Designing an antibody against cold shock protein CspA

The target is CspA from Staphylococcus aureus, a small member of the cold shock family of nucleic acid binding proteins. The site is a patch of exposed aromatic side chains, mostly on its beta strands, bordered by loops that carry charged residues.

Target sequence: MKQGTVKWFNAEKGFGFIEVEGENDVFVHFSAINQDGYKSLEEGQAVEFEVVEGDRGPQAANVVKL

The binder is an antibody Fv with a heavy chain (HC) and a light chain (LC), and it starts as: VH: QVQLQESGPGLVKPSETLSLTCTVSGGSISGGISSLGWIRQPPGKGLEWIGSILNLEFTKYNPSLKSRVTISVDTSKNQFSLKMNSMTAADTAVYYCARRDIRYVPSRKILLPIPGDYWGQGTLVTVSS VL: QSALTQPPSVSGAPGQRVAISCTGSSANGIGGSSVHWYQQLPRTAPKLLIYGNSNRASGVPDRFSGSQSGTSASLVITGLQPEDEADYFCQSTDLSLLAEVFGTGTKVTVL

Predicted complex (target, then binder):
Amino acid sequence: MKQGTVKWFNAEKGFGFIEVEGENDVFVHFSAINQDGYKSLEEGQAVEFEVVEGDRGPQAANVVKL
Amino acid sequence: QVQLQESGPGLVKPSETLSLTCTVSGGSISGGISSLGWIRQPPGKGLEWIGSILNLEFTKYNPSLKSRVTISVDTSKNQFSLKMNSMTAADTAVYYCARRDIRYVPSRKILLPIPGDYWGQGTLVTVSS
Amino acid sequence: QSALTQPPSVSGAPGQRVAISCTGSSANGIGGSSVHWYQQLPRTAPKLLIYGNSNRASGVPDRFSGSQSGTSASLVITGLQPEDEADYFCQSTDLSLLAEVFGTGTKVTVL
Repeated sequence: MKQGTVKWFNAEKGFGFIEVEGENDVFVHFSAINQDGYKSLEEGQAVEFEVVEGDRGPQAANVVKL
Repeated sequence: QVQLQESGPGLVKPSETLSLTCTVSGGSISGGISSLGWIRQPPGKGLEWIGSILNLEFTKYNPSLKSRVTISVDTSKNQFSLKMNSMTAADTAVYYCARRDIRYVPSRKILLPIPGDYWGQGTLVTVSS
Repeated sequence: QSALTQPPSVSGAPGQRVAISCTGSSANGIGGSSVHWYQQLPRTAPKLLIYGNSNRASGVPDRFSGSQSGTSASLVITGLQPEDEADYFCQSTDLSLLAEVFGTGTKVTVL
């Protein structure tokens, strides 16, 4: 599990990026957000997540708001 | 300069499956984050979104069409495709492929989706016996 | 699927101002959705005109402007020109389904 801060998230496109100190930003699709109902993130939101291998490289999985 | 071109049959019989391919030239479909999609327009009528694939991985479809639509990508050919099952006369339309590039805007210190917006010329598909 | 509602047609003489409304019948998404506008000239593919409510796409003249308030958006054409005669579609996103939704379309006629 890693911790990071949401850099930005666009609800209309359903994706964004998570910033991790000292590491590359991590792509996050809304389907990876562990949340009932509306799945969205806000800039500056602290999150915990796993990194998994997607079709285009690493991406976030099991994203939980902290 | 990015250009898109639809290809496939212009005539489809009722109950058959439509297969269309969009060939992209002037830029790789895997060069950045983009949404690759299909939109149709019945003659003399409005535009209807069929579906899209985001970042070559995440598909979404118009809920009214979802049960019979598949969008796929072939990166080795720089193409993406539409498959639509169980065609009827109501599916007669001009079919467009489209590409919307999503770019980071460095001056704002955040990644913002700003569309590069490219469409094919459209291909008429008629459903008739 | 629900469409965004637009008037079927509007008309104006050269030099006049026309406005096209775009209203969601169920477009009250959480946080609201951006509205985009497309121009479709006869027998051509749609062309992006306005994105993100009010930003003009590259090469679009200043006489085109967009705005959004609540669940309604507007495209305004000032100084109407004969080449502006076209169909115009708004487009937005149903945030609960992440489904793209087009407006019903408005034919602009230049008299």

Every structure and binding outcome here is computed, and none comes from a measurement. Binder residues are marked HC or LC, and numbering runs sequentially along each chain instead of following an antibody scheme. Each step makes a substitution in the current lead, the best design so far, and is judged against it.

1. HC F58, in CDR-H2, rests against target F27 and H29. Does HC F58->N weaken or strengthen the predicted grip? It weakens it greatly, and the starting design stays the lead. The variant cannot be placed confidently on CspA, but a small polar amide is probably a poor substitute for a ring lying against other rings.

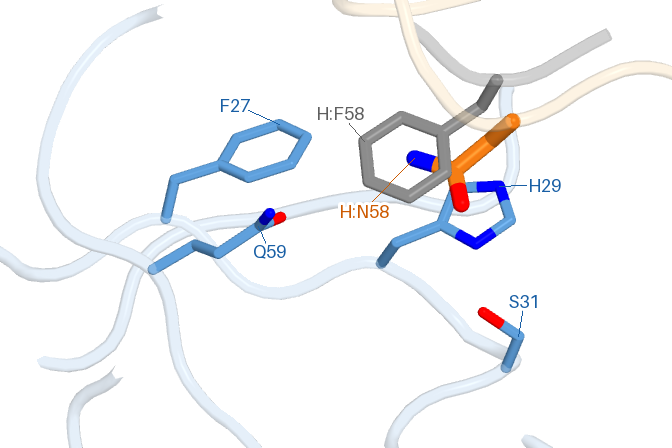
HC F58->N beside target F27, H29, S31 and Q59, with the old side chain in gray, the new one in orange and target residues in blue. The close-ups each come from a single predicted structure, whose polar contacts are dashed; the description keeps to bonds found in a majority of the models.

2. LC T93, in CDR-L3, only grazes target E12. Is LC T93->R predicted to improve on the current lead? No, it is a setback. Arginine near a glutamate looks attractive, yet no reliable binding arrangement emerges. The long side chain may not fit, or nearby target K13 may repel it.

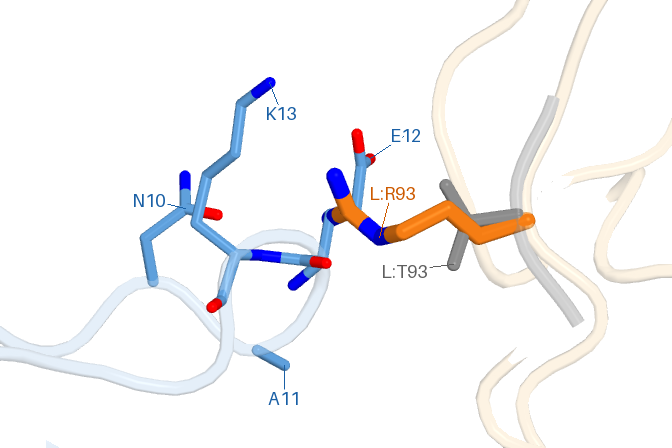
LC T93->R laid onto the earlier design's pose, near target N10, A11, E12 and K13.

3. HC L111, in CDR-H3, leans on target W8. If HC L111->T were built, would it be expected to beat the current lead? Probably not; it would fall short. Its contacts are uncertain, though the shorter, more polar threonine presumably cannot match leucine's fit against the indole ring.

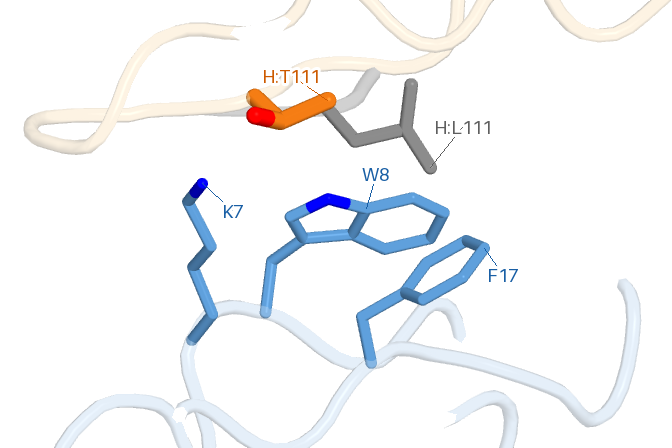
HC L111->T with target K7, W8 and F17.

4. Back at the ring that touches target F27 and H29, how does HC F58->D change predicted binding? It erodes it severely. As with asparagine, the model finds no convincing placement. Both results suggest that this spot needs a large nonpolar surface, and aspartate may add the cost of burying a charge.

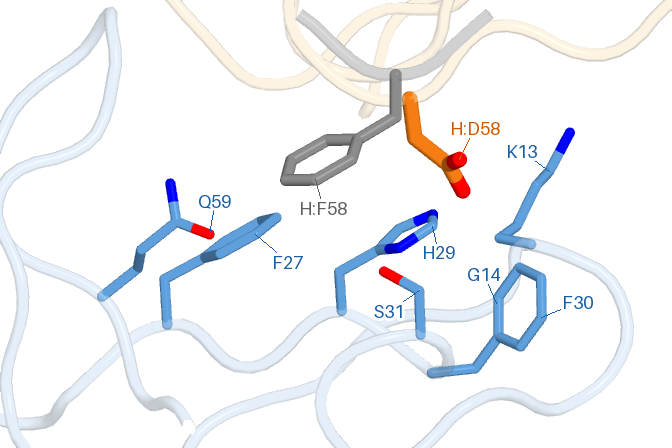
HC F58->D laid onto the earlier design's pose, among target residues including F27, H29, F30 and Q59.

5. Does HC L111->Y, which replaces the leucine on target W8 with an aromatic residue, loosen or tighten the modelled grip? It loosens it. There is no dependable structure to inspect, but with both a smaller and a larger residue falling short, leucine's shape and nonpolar character seem to matter more than bulk.

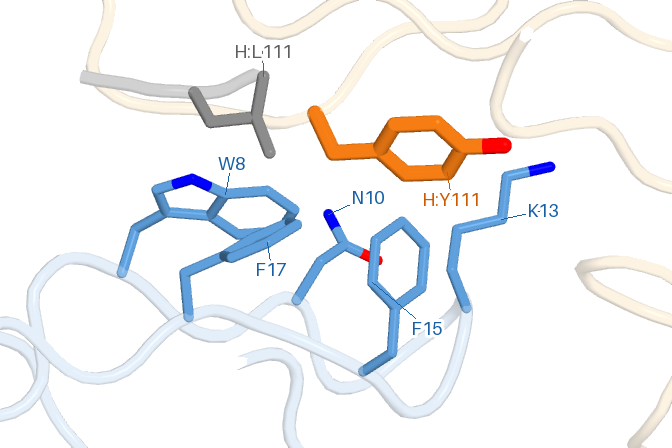
HC L111->Y laid onto the earlier design's pose, with target W8, N10, K13, F15 and F17.

6. HC N55, in CDR-H2, sits against target F27 and R56 and hydrogen bonds to that arginine. Is HC N55->S a predicted improvement on the current lead? No, it is a large step backward. How the variant docks is unclear. Serine can form hydrogen bonds too, but it may be too short to make this one.

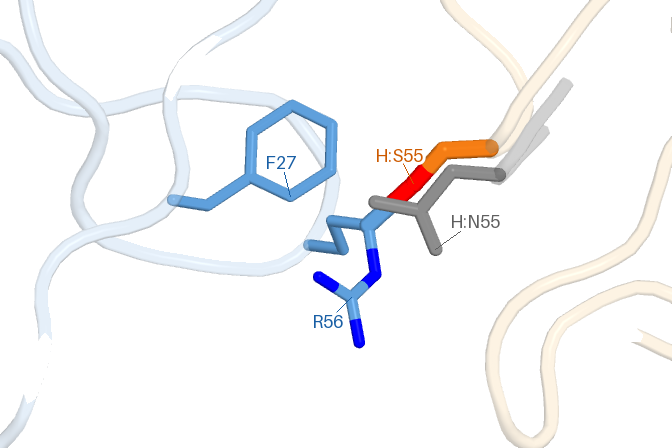
HC N55->S with target F27 and R56.

7. HC I102, in CDR-H3, contacts target F15. Would HC I102->L be expected to outdo the current lead? Most likely yes, by a wide margin, and it becomes the new lead. Leucine keeps the F15 contact and also lies against target K13, while LC E100 gains a salt bridge to that lysine. Moving the side chain's branch one carbon outward probably lets it cover both the ring and the lysine's hydrocarbon stem.

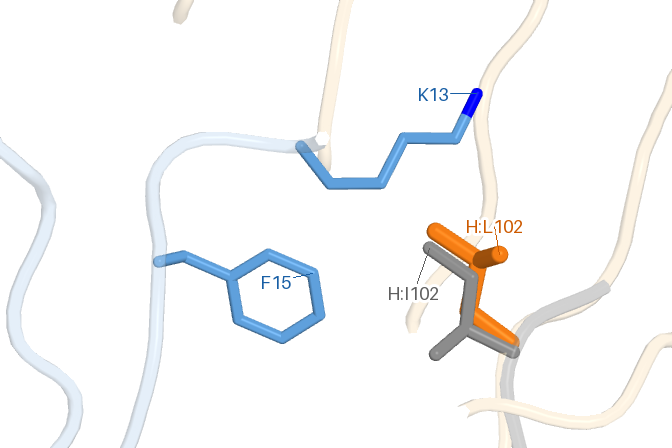
HC I102->L with target K13 and F15.

8. LC L98, in CDR-L3, nestles against target F30. What does LC L98->N do to predicted binding? It erodes it sharply, leaving no trustworthy model of the complex. Asparagine is roughly leucine's shape but polar, so the likely loss is hydrophobic contact with the ring.

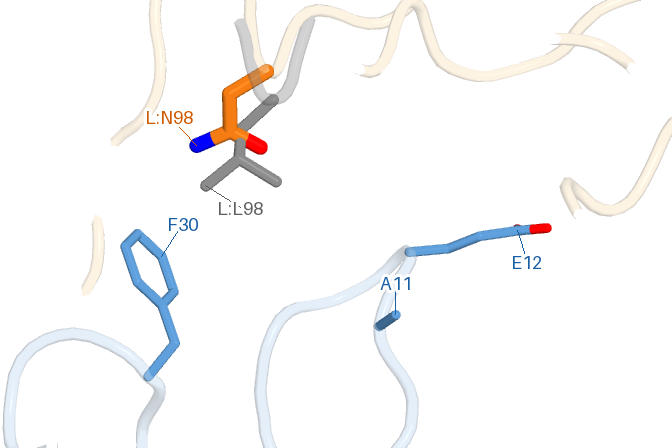
LC L98->N laid onto the earlier design's pose, near target A11, E12 and F30.

9. In the current lead, HC Y104 of CDR-H3 lies against target W8. Does HC Y104->L weaken or strengthen the computed hold? It weakens it a great deal. The new contacts cannot be read with confidence. Leucine is hydrophobic, but it may lack the reach and flat face that tyrosine offers tryptophan.

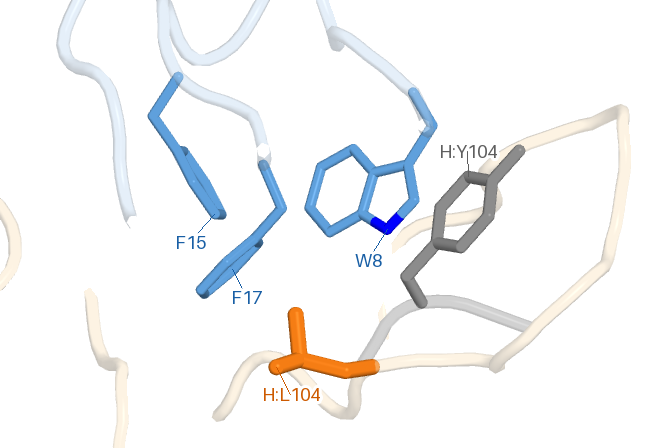
HC Y104->L with target W8, F15 and F17.

10. HC R100, in CDR-H3, holds its positive charge close to that of target K13. Is HC R100->Q predicted to be better than the current lead? Yes, it is an improvement, and it is carried forward alongside HC I102->L. Glutamine hydrogen bonds to target K13, while the salt bridge from LC E100 disappears. Trading repulsion for a neutral partner appears to outweigh that loss.

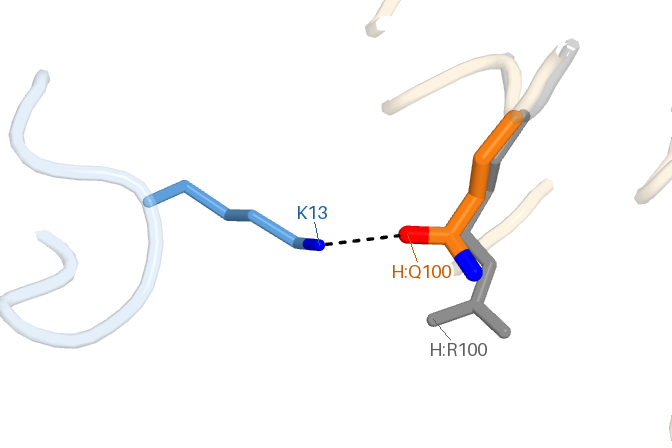
HC R100->Q with target K13.

11. HC L54, in CDR-H2, presses on target F15. Would an HC L54->G variant beat the current lead? Probably not; it is predicted to fall far short. Its position on CspA is unresolved. Glycine removes the side chain altogether, which likely uncovers part of the ring and may also make the loop floppier.

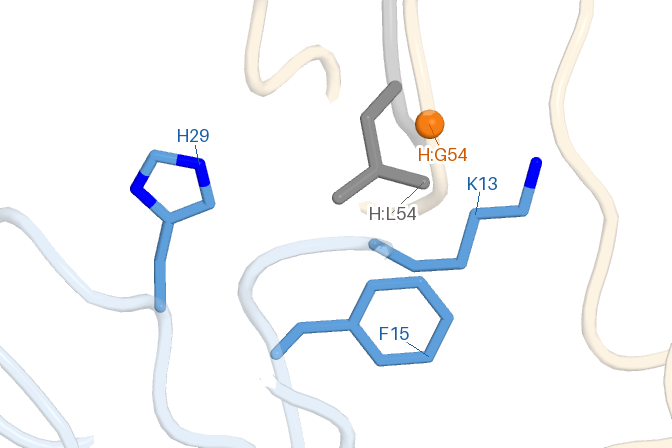
HC L54->G with target K13, F15 and H29.

12. HC N55 still touches target F27 and R56, with a hydrogen bond to the latter. How does HC N55->I affect modelled binding? It erodes it heavily. Isoleucine stays on F27 but loses R56, and HC I33 also loses touch with target F27. Taken with the serine result, this suggests that the position needs both the polarity and the reach of asparagine.

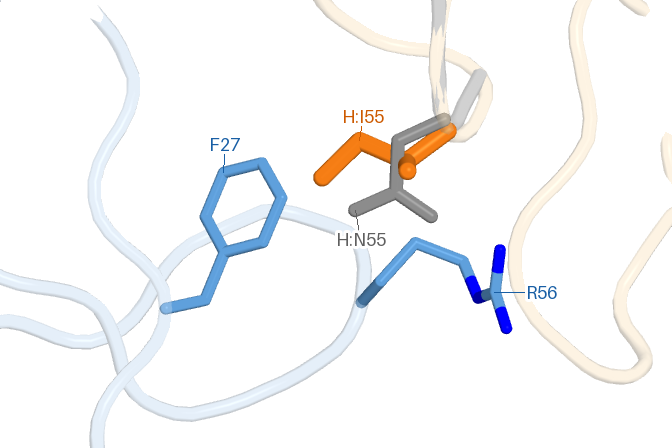
HC N55->I with target F27 and R56.

13. HC L102 spans target K13 and F15. Does HC L102->V loosen or tighten the predicted grip? It loosens it drastically. Valine keeps F15 but lets go of K13, and a new contact between LC L95 and target Y38 does not make up the difference. Like the original isoleucine, valine branches next to the backbone, which supports the idea that leucine's advantage is reaching the lysine.

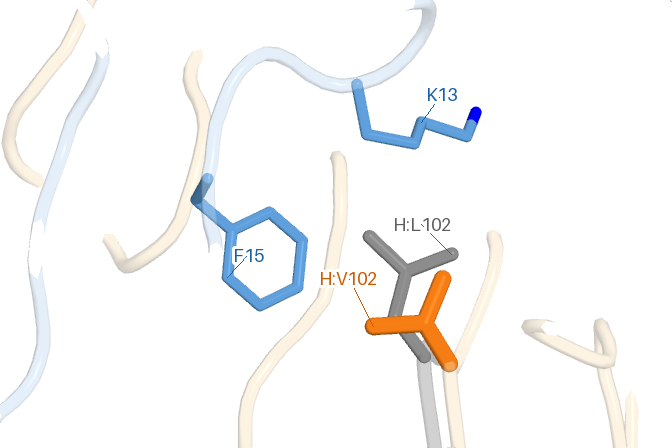
HC L102->V with target K13 and F15.

14. LC L95, in CDR-L3, sits on the target loop residues A11 and E12. Is LC L95->Y predicted to improve on the current lead? No, it is a major setback. Tyrosine touches the same residues, but the antibody shifts on CspA. The bigger ring may fit only by disturbing the rest of the interface.

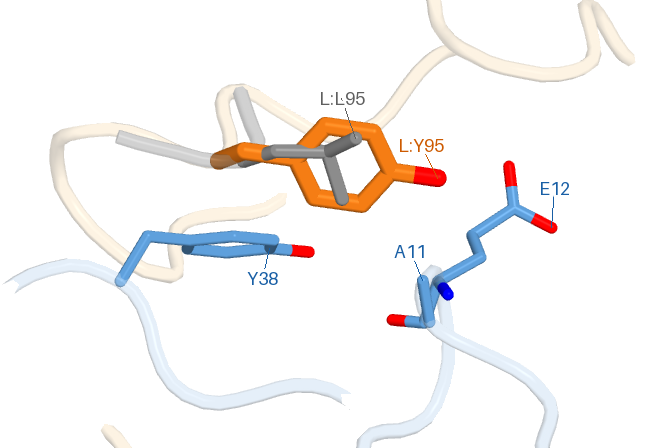
LC L95->Y with target A11, E12 and Y38.

15. HC I29, in CDR-H1, has no consistent contact with the target. If built, would HC I29->T be expected to outperform the current lead? Probably not; it would trail far behind. Threonine makes no lasting contact either, but HC S30 loses its backbone hydrogen bond with target R56 and HC I33 comes off target F17, although LC E100 regains its salt bridge to target K13. The isoleucine may brace the loop so that its neighbors can reach CspA.

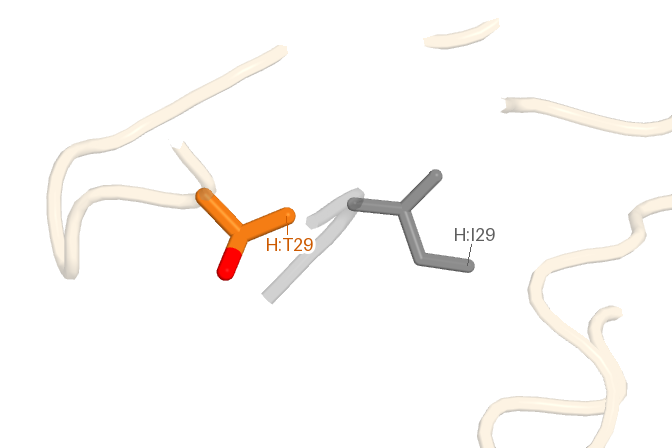
HC I29->T with the old binder laid onto the new pose and no target residue close enough to draw.

The best design overall is HC I102->L + HC R100->Q, with the light chain unchanged. It is predicted to bind far better than the starting design, and its interface is modelled with confidence.

Final sequence: VH: QVQLQESGPGLVKPSETLSLTCTVSGGSISGGISSLGWIRQPPGKGLEWIGSILNLEFTKYNPSLKSRVTISVDTSKNQFSLKMNSMTAADTAVYYCARQDLRYVPSRKILLPIPGDYWGQGTLVTVSS VL: QSALTQPPSVSGAPGQRVAISCTGSSANGIGGSSVHWYQQLPRTAPKLLIYGNSNRASGVPDRFSGSQSGTSASLVITGLQPEDEADYFCQSTDLSLLAEVFGTGTKVTVL

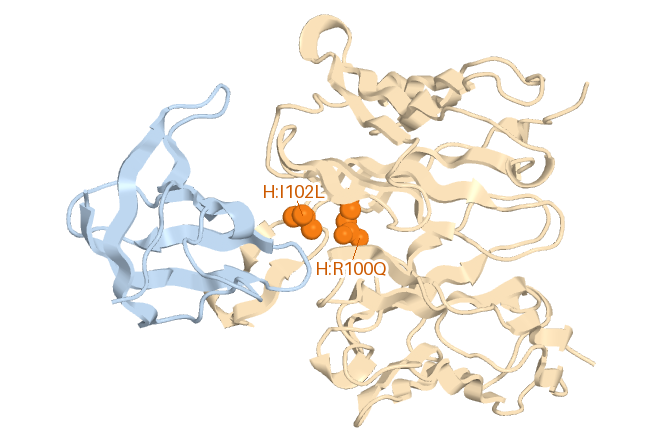
The whole final complex, with CspA in pale blue, the antibody in pale orange and the side chains changed by HC I102->L + HC R100->Q as orange spheres.

What does CspA want from a binder? The predictions favor closely fitted, largely nonpolar cover for its aromatic patch. That means rings at HC 58 for target F27 and H29 and at HC 104 for target W8. It also means leucines at HC 54 for target F15, at HC 111 for target W8 and at LC 98 for target F30. HC I33 lies across target F15, F17 and F27, though no substitution tests it directly.

Both predicted gains come beside target K13, where the models prefer a leucine at HC 102 that also touches target F15, and a neutral glutamine at HC 100. Elsewhere on the charged rim, they favor asparagine at HC 55 to hydrogen bond with target R56, and threonine at LC 93 and leucine at LC 95 against target E12. They also favor keeping isoleucine at HC 29, probably as support for CDR-H1.

The predictions argue against positive charge near target K13, small or polar replacements over the aromatic patch, side chains that branch next to the backbone at HC 102, and tyrosine in place of leucine at HC 111 or LC 95.